The starting design was an 89-residue helical minibinder that lay with its third and fourth helices across the strands of its target, small ribosomal subunit protein bS6 from the PVC group of bacteria. All structures and binding effects here were computed, with nothing measured.

Target sequence: MNKYEALIIFREDLKDTDWETAVAAVESEIQRLDGSVSSTTRLGKREFARPLQKQLSGHYGLMAFELAGDKVAPLLARLKLDERVFRVQVVTAPPVPSAPLAPKQEMAKVEEEEEEDDGVSE

Starting design: SEKYYMDATYNILKNNPDKFTPRELEVIDEVKREFDANGDKLAGFKSEESQELLFLFIEVIDNFLPYATEDQAEKLLAMKFMIARYLAQ

Co-folded model of the target and the binder:
């Protein structure tokens, strides 16, 4: 079991009452794959910087969950079939003192480069 | 640090200005100016207007990701999720 975060954008025409249903469908899919959801935060309906696939905005959510690493690809494949989901992106959750770090995660390498670049301020 | 990822993100995006609309280029510059003015911290983006700017910046990052190298994508994704976590508080 690994810890993940997903930034999910639901399509523009989703009504407020449909948000709960759309989130519940994503949470159910994670549970079906033997995962568990730690938190879901509604970030609200937000305008895109440019029109995307004829959409001008989307409903943003940040979800923290646990899932076996080999289940992430099946999860994403299933979510891309959900017509309510406009975009989904998943990353390994950042390390906290009690959380495991994914050694092959590119974010960990970037964090090391971060320390090298802190001395260069423009 | 947030400064490292913001600086890295800013440089990646500004080195590729042909990938963005004029509006997106303004968002990139406005975010950087406000970040610098706030002492290199996301915590300074407190107003509704400032937080809307951060959401626009998330989408600007997403629009560039298809062109990013692996190294660039790591930095861009890190910055994007730092912003998302801040906005989720």

On helix 4, the binder's Phe81 sat among the target's Glu5, Ala6, Leu7, Leu62, Gln89 and Val91. On helix 3, Phe55 rested against the target's Leu43, Arg46 and Tyr60. Acidic binder residues paired with target arginines: Glu24 with Arg50, Glu52 with Arg46, and both Glu59 and Asp62 with Arg87.

Trial 1 made S1N and L65I. Ser1 had no lasting target contact, and Leu65 only grazed the target's Gln89. The variant seemed, by prediction, to bind about as strongly as the starting design. Asn1 stayed clear and Ile65 still grazed Gln89, as suits a conservative swap at the rim. Neither mutation was kept.

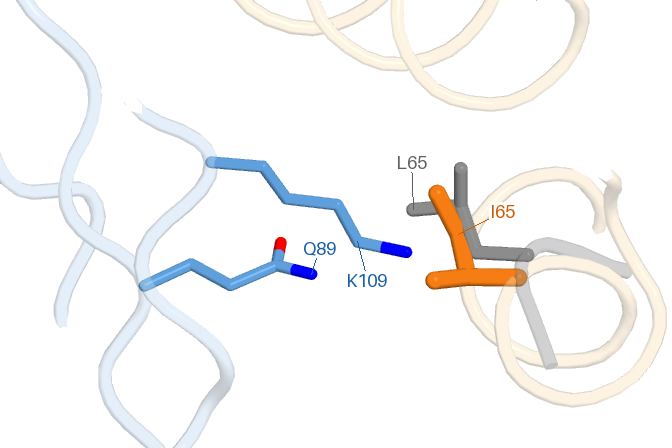
L65I near the target's Gln89 and Lys109, with the old side chain gray, the new one orange and target residues blue. These views use one predicted model apiece and draw its polar contacts as dashes; only those that persist from model to model count as bonds in the text.

Trial 2 combined K19E and E59V. Lys19 hydrogen-bonded through its backbone to the target's Arg50. Glu59 touched the target's Phe48 and Leu52, hydrogen-bonded to Tyr60 and paired with Arg87. Carrying both mutations, the binder was impaired in predicted binding. Glu19 kept the backbone bond, while Val59 lay against Phe48 and Tyr60 without polar contacts. A branched, nonpolar side chain may fit poorly there, though the charge reversal at 19 could also have contributed.

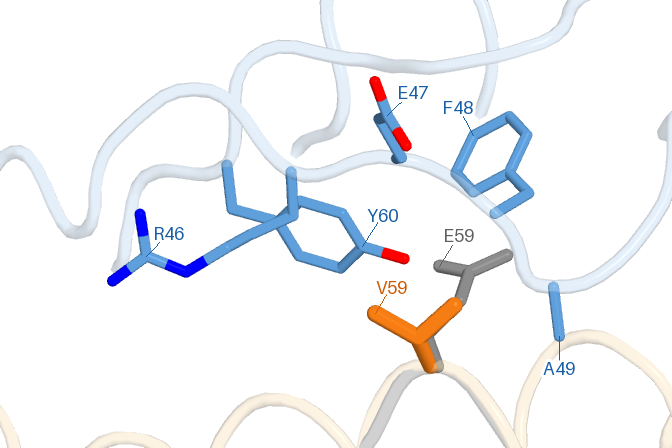
E59V near the target's Phe48, Ala49 and Tyr60, with the old binder laid onto the new pose.

Trial 3 tested E74Y and F81L. Glu74 brushed the target's Lys109, while Phe81 filled the patch around the target's Leu7, Leu62 and Val91. The modelled complex formed far less readily than with the starting design, and no reliable pose emerged. Leucine probably could not cover the surface that the flat aromatic ring had.

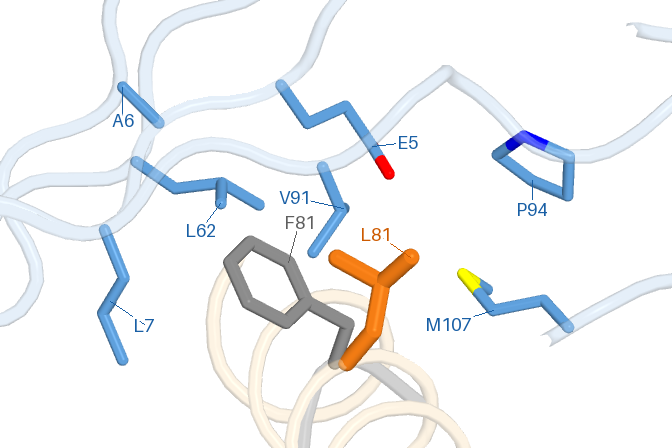
F81L among the target's Leu7, Leu62 and Val91, with the variant laid onto the earlier pose.

Trial 4 introduced E59K and D62N, replacing both acids that paired with the target's Arg87. Predicted affinity turned out much lower, and the binder could not be placed with confidence. Removing both negative charges while adding a positive one likely made this face repel the arginine.

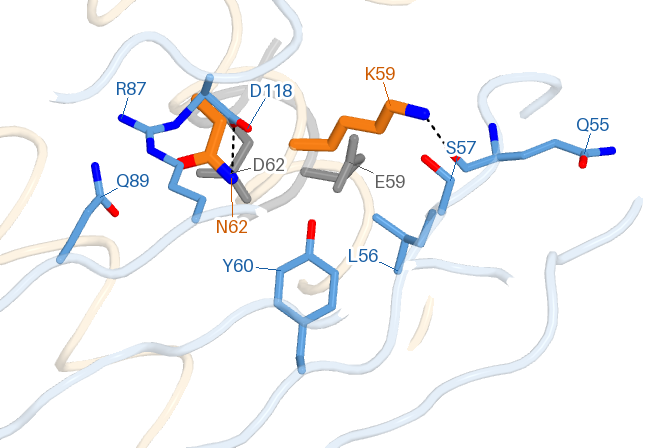
E59K and D62N with the target's Tyr60, Arg87 and Gln89.

Trial 5 paired Y5I with L77N. Tyr5 was off the interface, and Leu77 leaned on the target's Gln89. The computed binding call was essentially unchanged, and neither mutation was kept. Asn77 touched the target's Val91 instead, and the binder's Asp62 gained a hydrogen bond to Gln89, suggesting that this edge could accommodate a polar residue.

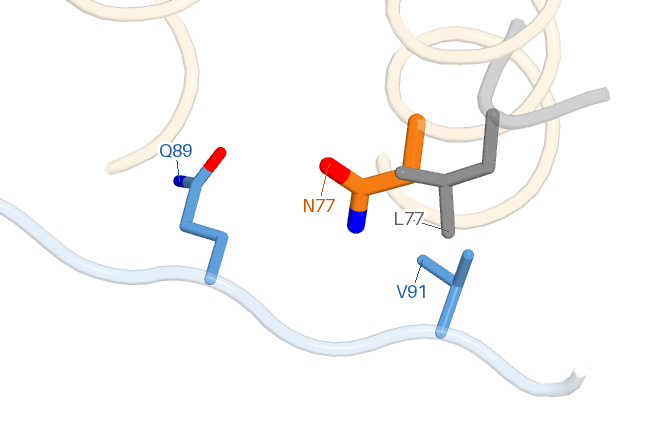
L77N beside the target's Gln89 and Val91.

Trial 6 made I58P and R85M. Ile58 lightly touched the target's Leu7 and Tyr60, while Arg85 lay against the target's Pro94 and formed a salt bridge with Glu5. The modelled association was far weaker than the starting design's, with no dependable pose. Proline could have kinked the middle of helix 3, and methionine cannot pair with an acid; either might explain the loss.

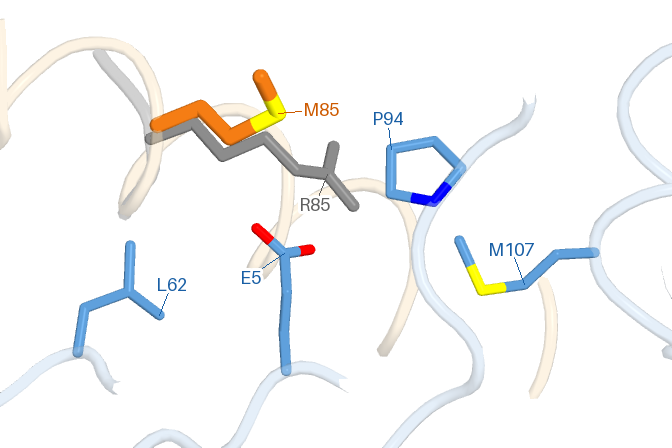
R85M near the target's Glu5 and Pro94, with the variant laid onto the earlier pose.

Trial 7 combined K32V, at a position without target contacts, and F81Q, replacing the ring on the target's Leu7, Leu62 and Val91. The variant was predicted to bind far less strongly than the starting design, and its placement was uncertain. A flexible polar amide was probably a poor match for that largely nonpolar patch.

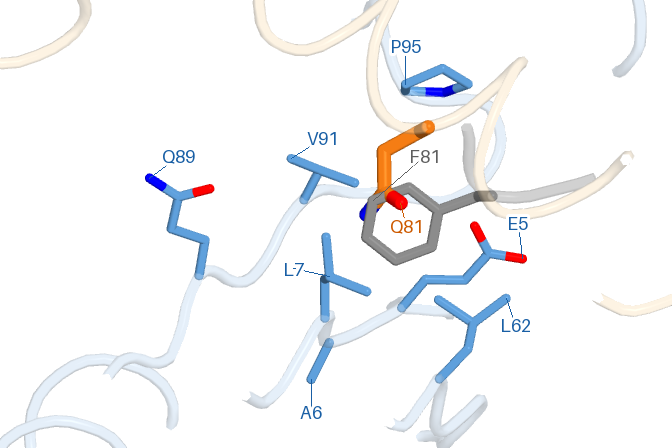
F81Q with the target's Leu7, Leu62, Gln89 and Val91.

Trial 8 tested E48P and M82K, neither at a position in steady contact with the target. With these mutations, the binder improved in predicted binding, and this became the best design so far. Neither new residue made a lasting contact, but the pose shifted, pressing Glu59 against the target's Tyr60 and lifting Leu77 off the target's Gln89. The contacts did not explain the gain, although proline can favor the start of a helix and lysine might suit the target's acidic tail.

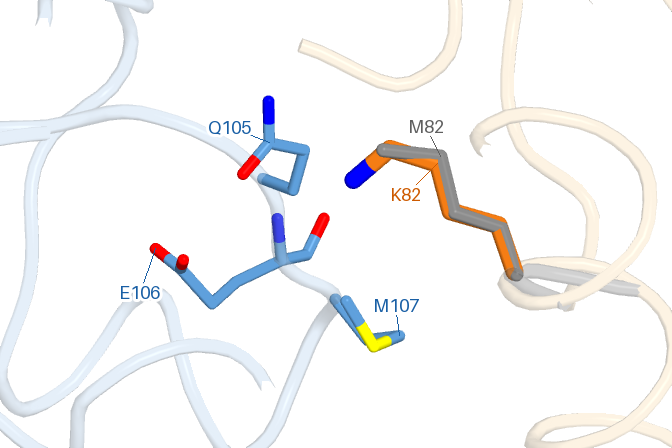
M82K near the target's Gln105, Glu106 and Met107, with the old binder laid onto the new pose.

Trial 9 added T21I and V31A to that design. Thr21 skimmed the target's Arg50, and Val31 was away from the interface. The modelled complex formed about as readily as with the best design so far, so both were set aside. Ile21 settled against Arg50, but Glu24 left the target's Ala49, and Glu59 traded the target's Tyr60 for Ala49 and Leu52. Gains and losses apparently balanced.

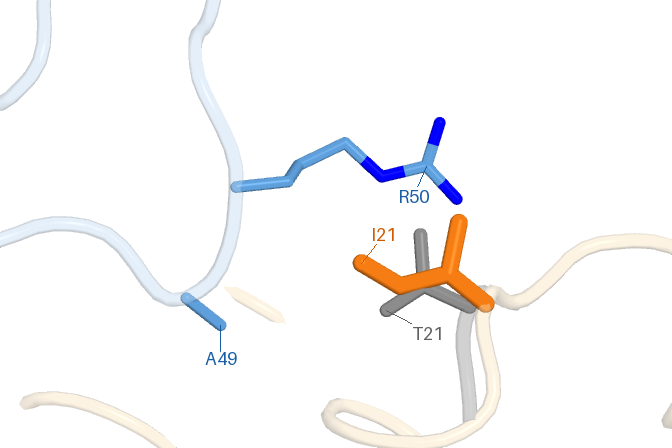
T21I beside the target's Ala49 and Arg50, with the old binder laid onto the new pose.

Trial 10 introduced E24D and L56I. Both original residues rested on the target's Ala49, and Glu24 also paired with Arg50. Computed affinity fell sharply. Neither replacement held a target contact, and the binder also lost its bond from Lys19 to Arg50 and its salt bridge from Glu59 to Arg87. Chemical similarity was seemingly insufficient: aspartate reaches less far than glutamate, and isoleucine branches closer to the backbone than leucine.

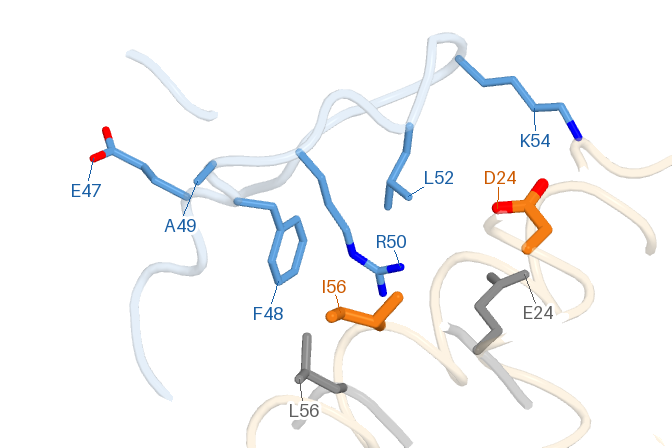
L56I and E24D by the target's Phe48, Ala49 and Arg50.

Trial 11 paired V60A with F81M. Val60 just reached the target's Ala49, and Phe81 still occupied its broad patch. The predicted call was weakened binding relative to the best design so far. Ala60 made no contact, and Met81 held the target's Glu5, Leu7 and Val91 but missed Ala6, Leu62 and Gln89. Methionine seemed to supply the hydrophobic character without the ring's breadth.

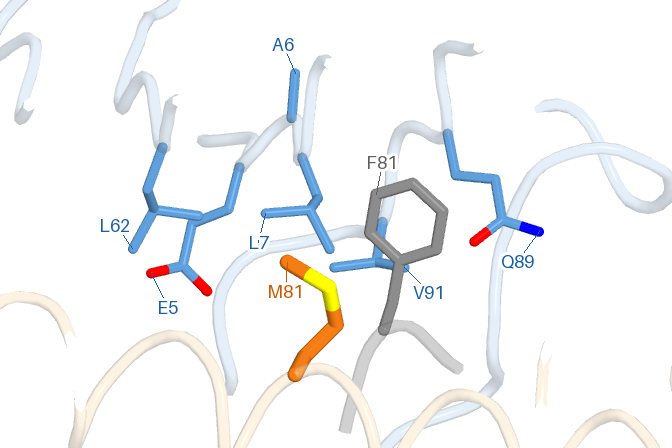
F81M among the target's Glu5, Leu7, Leu62 and Val91.

Trial 12 made F81L and R85F, changing the ring over the target's Leu7 and the arginine paired with the target's Glu5. The interaction was predicted to be much weaker than in the best design so far, and no trustworthy pose resulted. An aromatic ring one turn along the helix apparently could not substitute for Phe81, and it also removed Glu5's charge partner.

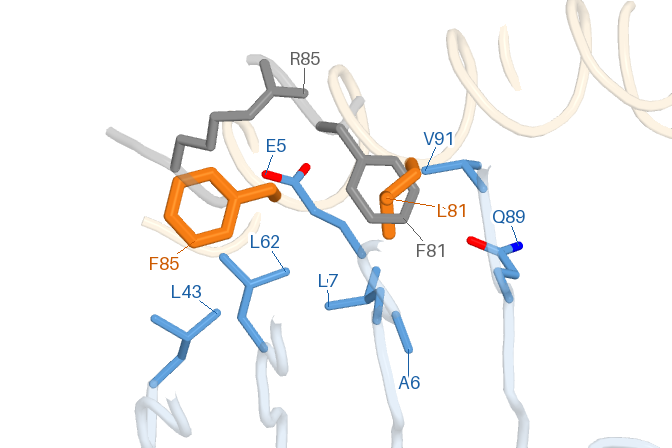
F81L and R85F with the target's Glu5, Leu7, Leu62 and Val91.

Trial 13 combined N63D with K82M, which restored the original methionine. Asn63 lay against the target's Arg50, while Lys82 had no steady contact. The variant appeared in the model to bind less strongly than the best design so far. Asp63 formed no salt bridge and lost touch with Arg50, as did the backbone of Lys19. The added acid may have unsettled an already acidic face, or the reversion may have undone part of trial 8's gain.

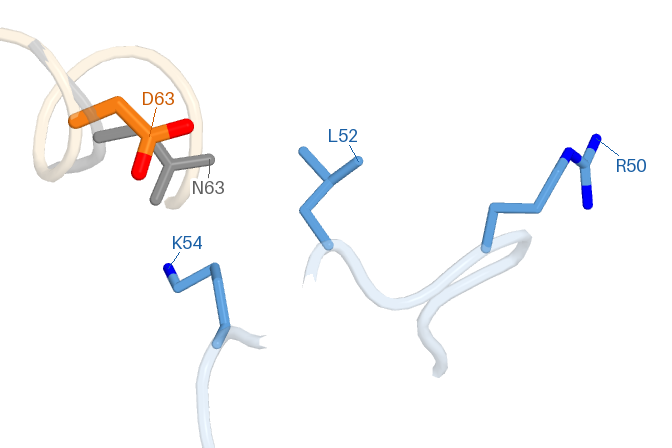
N63D near the target's Arg50, Leu52 and Lys54.

Trial 14 tested A43E and E59G. Ala43 sat in a loop off the interface, whereas Glu59 touched the target's Phe48, hydrogen-bonded to Tyr60 and paired with Arg87. Carrying these mutations, the binder was greatly improved in predicted binding and became the best design so far. Neither new residue held a target contact; the pose shifted, Asn63 left the target's Arg50, and Glu52 neared the like-charged Glu47 of the target. Contacts alone did not account for the gain. Since valine and lysine at 59 had both accompanied losses, removing the side chain may have let helix 3 seat better while Asp62 still paired with Arg87, though A43E's share was unknown.

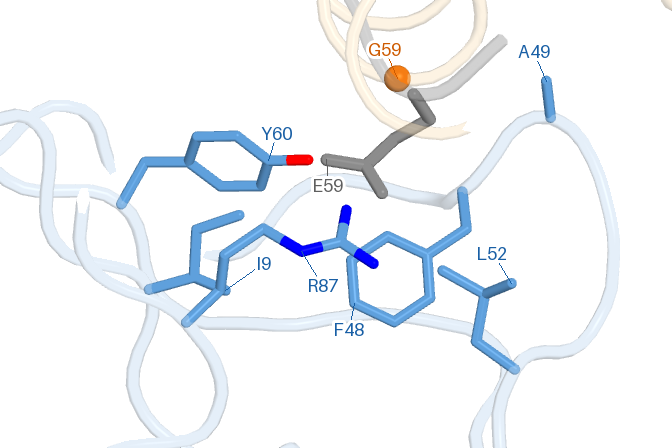
E59G with the target's Phe48, Tyr60 and Arg87.

Trial 15 added L65Y and F81Q to this new design. Leu65 grazed the target's Gln89, and Phe81 remained spread over the target's strands. The modelled complex formed much less readily than with the best design so far. Tyr65 made no lasting contact. Gln81 touched the target's Val91 and hydrogen-bonded to the backbone of Thr92, which probably could not repay the lost packing on Leu7 and Leu62.

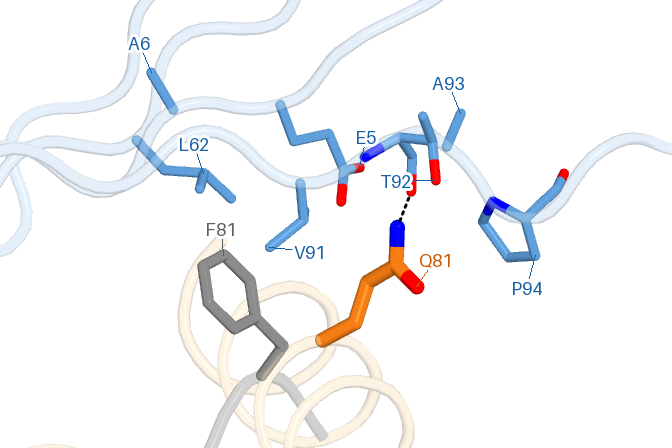
F81Q near the target's Leu62, Val91 and Thr92.

Trial 16 introduced V31A and K80M. Val31 had no target contact, while Lys80 lay on the target's Leu7 and Gln89 and hydrogen-bonded to the latter. Predicted affinity turned out higher, and both mutations were kept. Met80 retained the packing without the hydrogen bond; Thr21 and Glu24 settled against the target's Arg50, and Leu56 reached the target's Phe48. An uncharged side chain plausibly suited Leu7 better. V31A had also appeared in the neutral trial 9, which pointed toward K80M without isolating it.

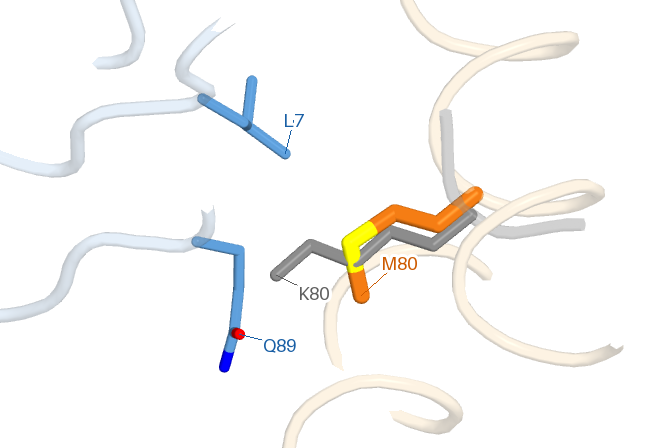
K80M against the target's Leu7 and Gln89.

The best design overall was the trial 16 variant, carrying V31A, A43E, E48P, E59G, K80M and M82K. It had a confidently modelled interface and was predicted to bind far better than the starting design.

Final design: SEKYYMDATYNILKNNPDKFTPRELEVIDEAKREFDANGDKLEGFKSPESQELLFLFIGVIDNFLPYATEDQAEKLLAMMFKIARYLAQ

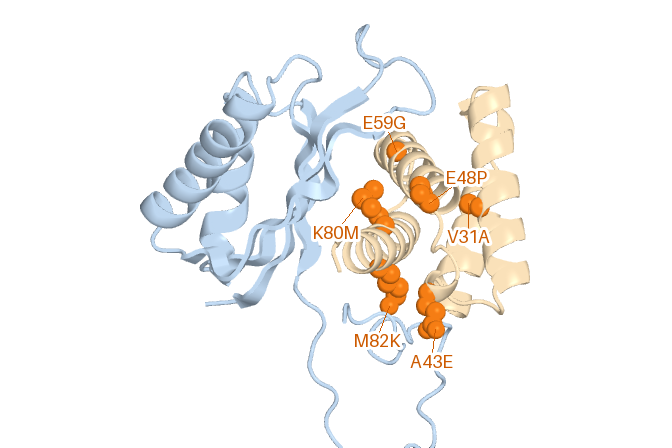
The whole final complex, with the target pale blue, the binder pale orange and side chains that differ from the start as orange spheres.

The predictions favored, above all, phenylalanine at binder position 81, covering the target's Leu7, Leu62 and Val91; every variant with leucine, methionine or glutamine there fared worse. Nonpolar Leu77, Met80 and Ala84 surrounded it in the final design. Phe55, never mutated, covered the target's Leu43, Arg46 and Tyr60, and Leu56 met the target's Phe48 and Ala49.

Around this core, the models favored complementary charges: the binder's Glu24, Glu52 and Asp62 facing the target's Arg50, Arg46 and Arg87, and the binder's Arg85 and Lys82 facing the target's Glu5 and Asp117. Position 59 did best as glycine, despite the contacts glutamate had made. Although mutations came in pairs, leaving individual blame uncertain, the predictions argued against positive charge facing Arg87, proline in the middle of helix 3, an acid at 63, a nonpolar residue at 85, and shortening Glu24 or changing the branching at 56.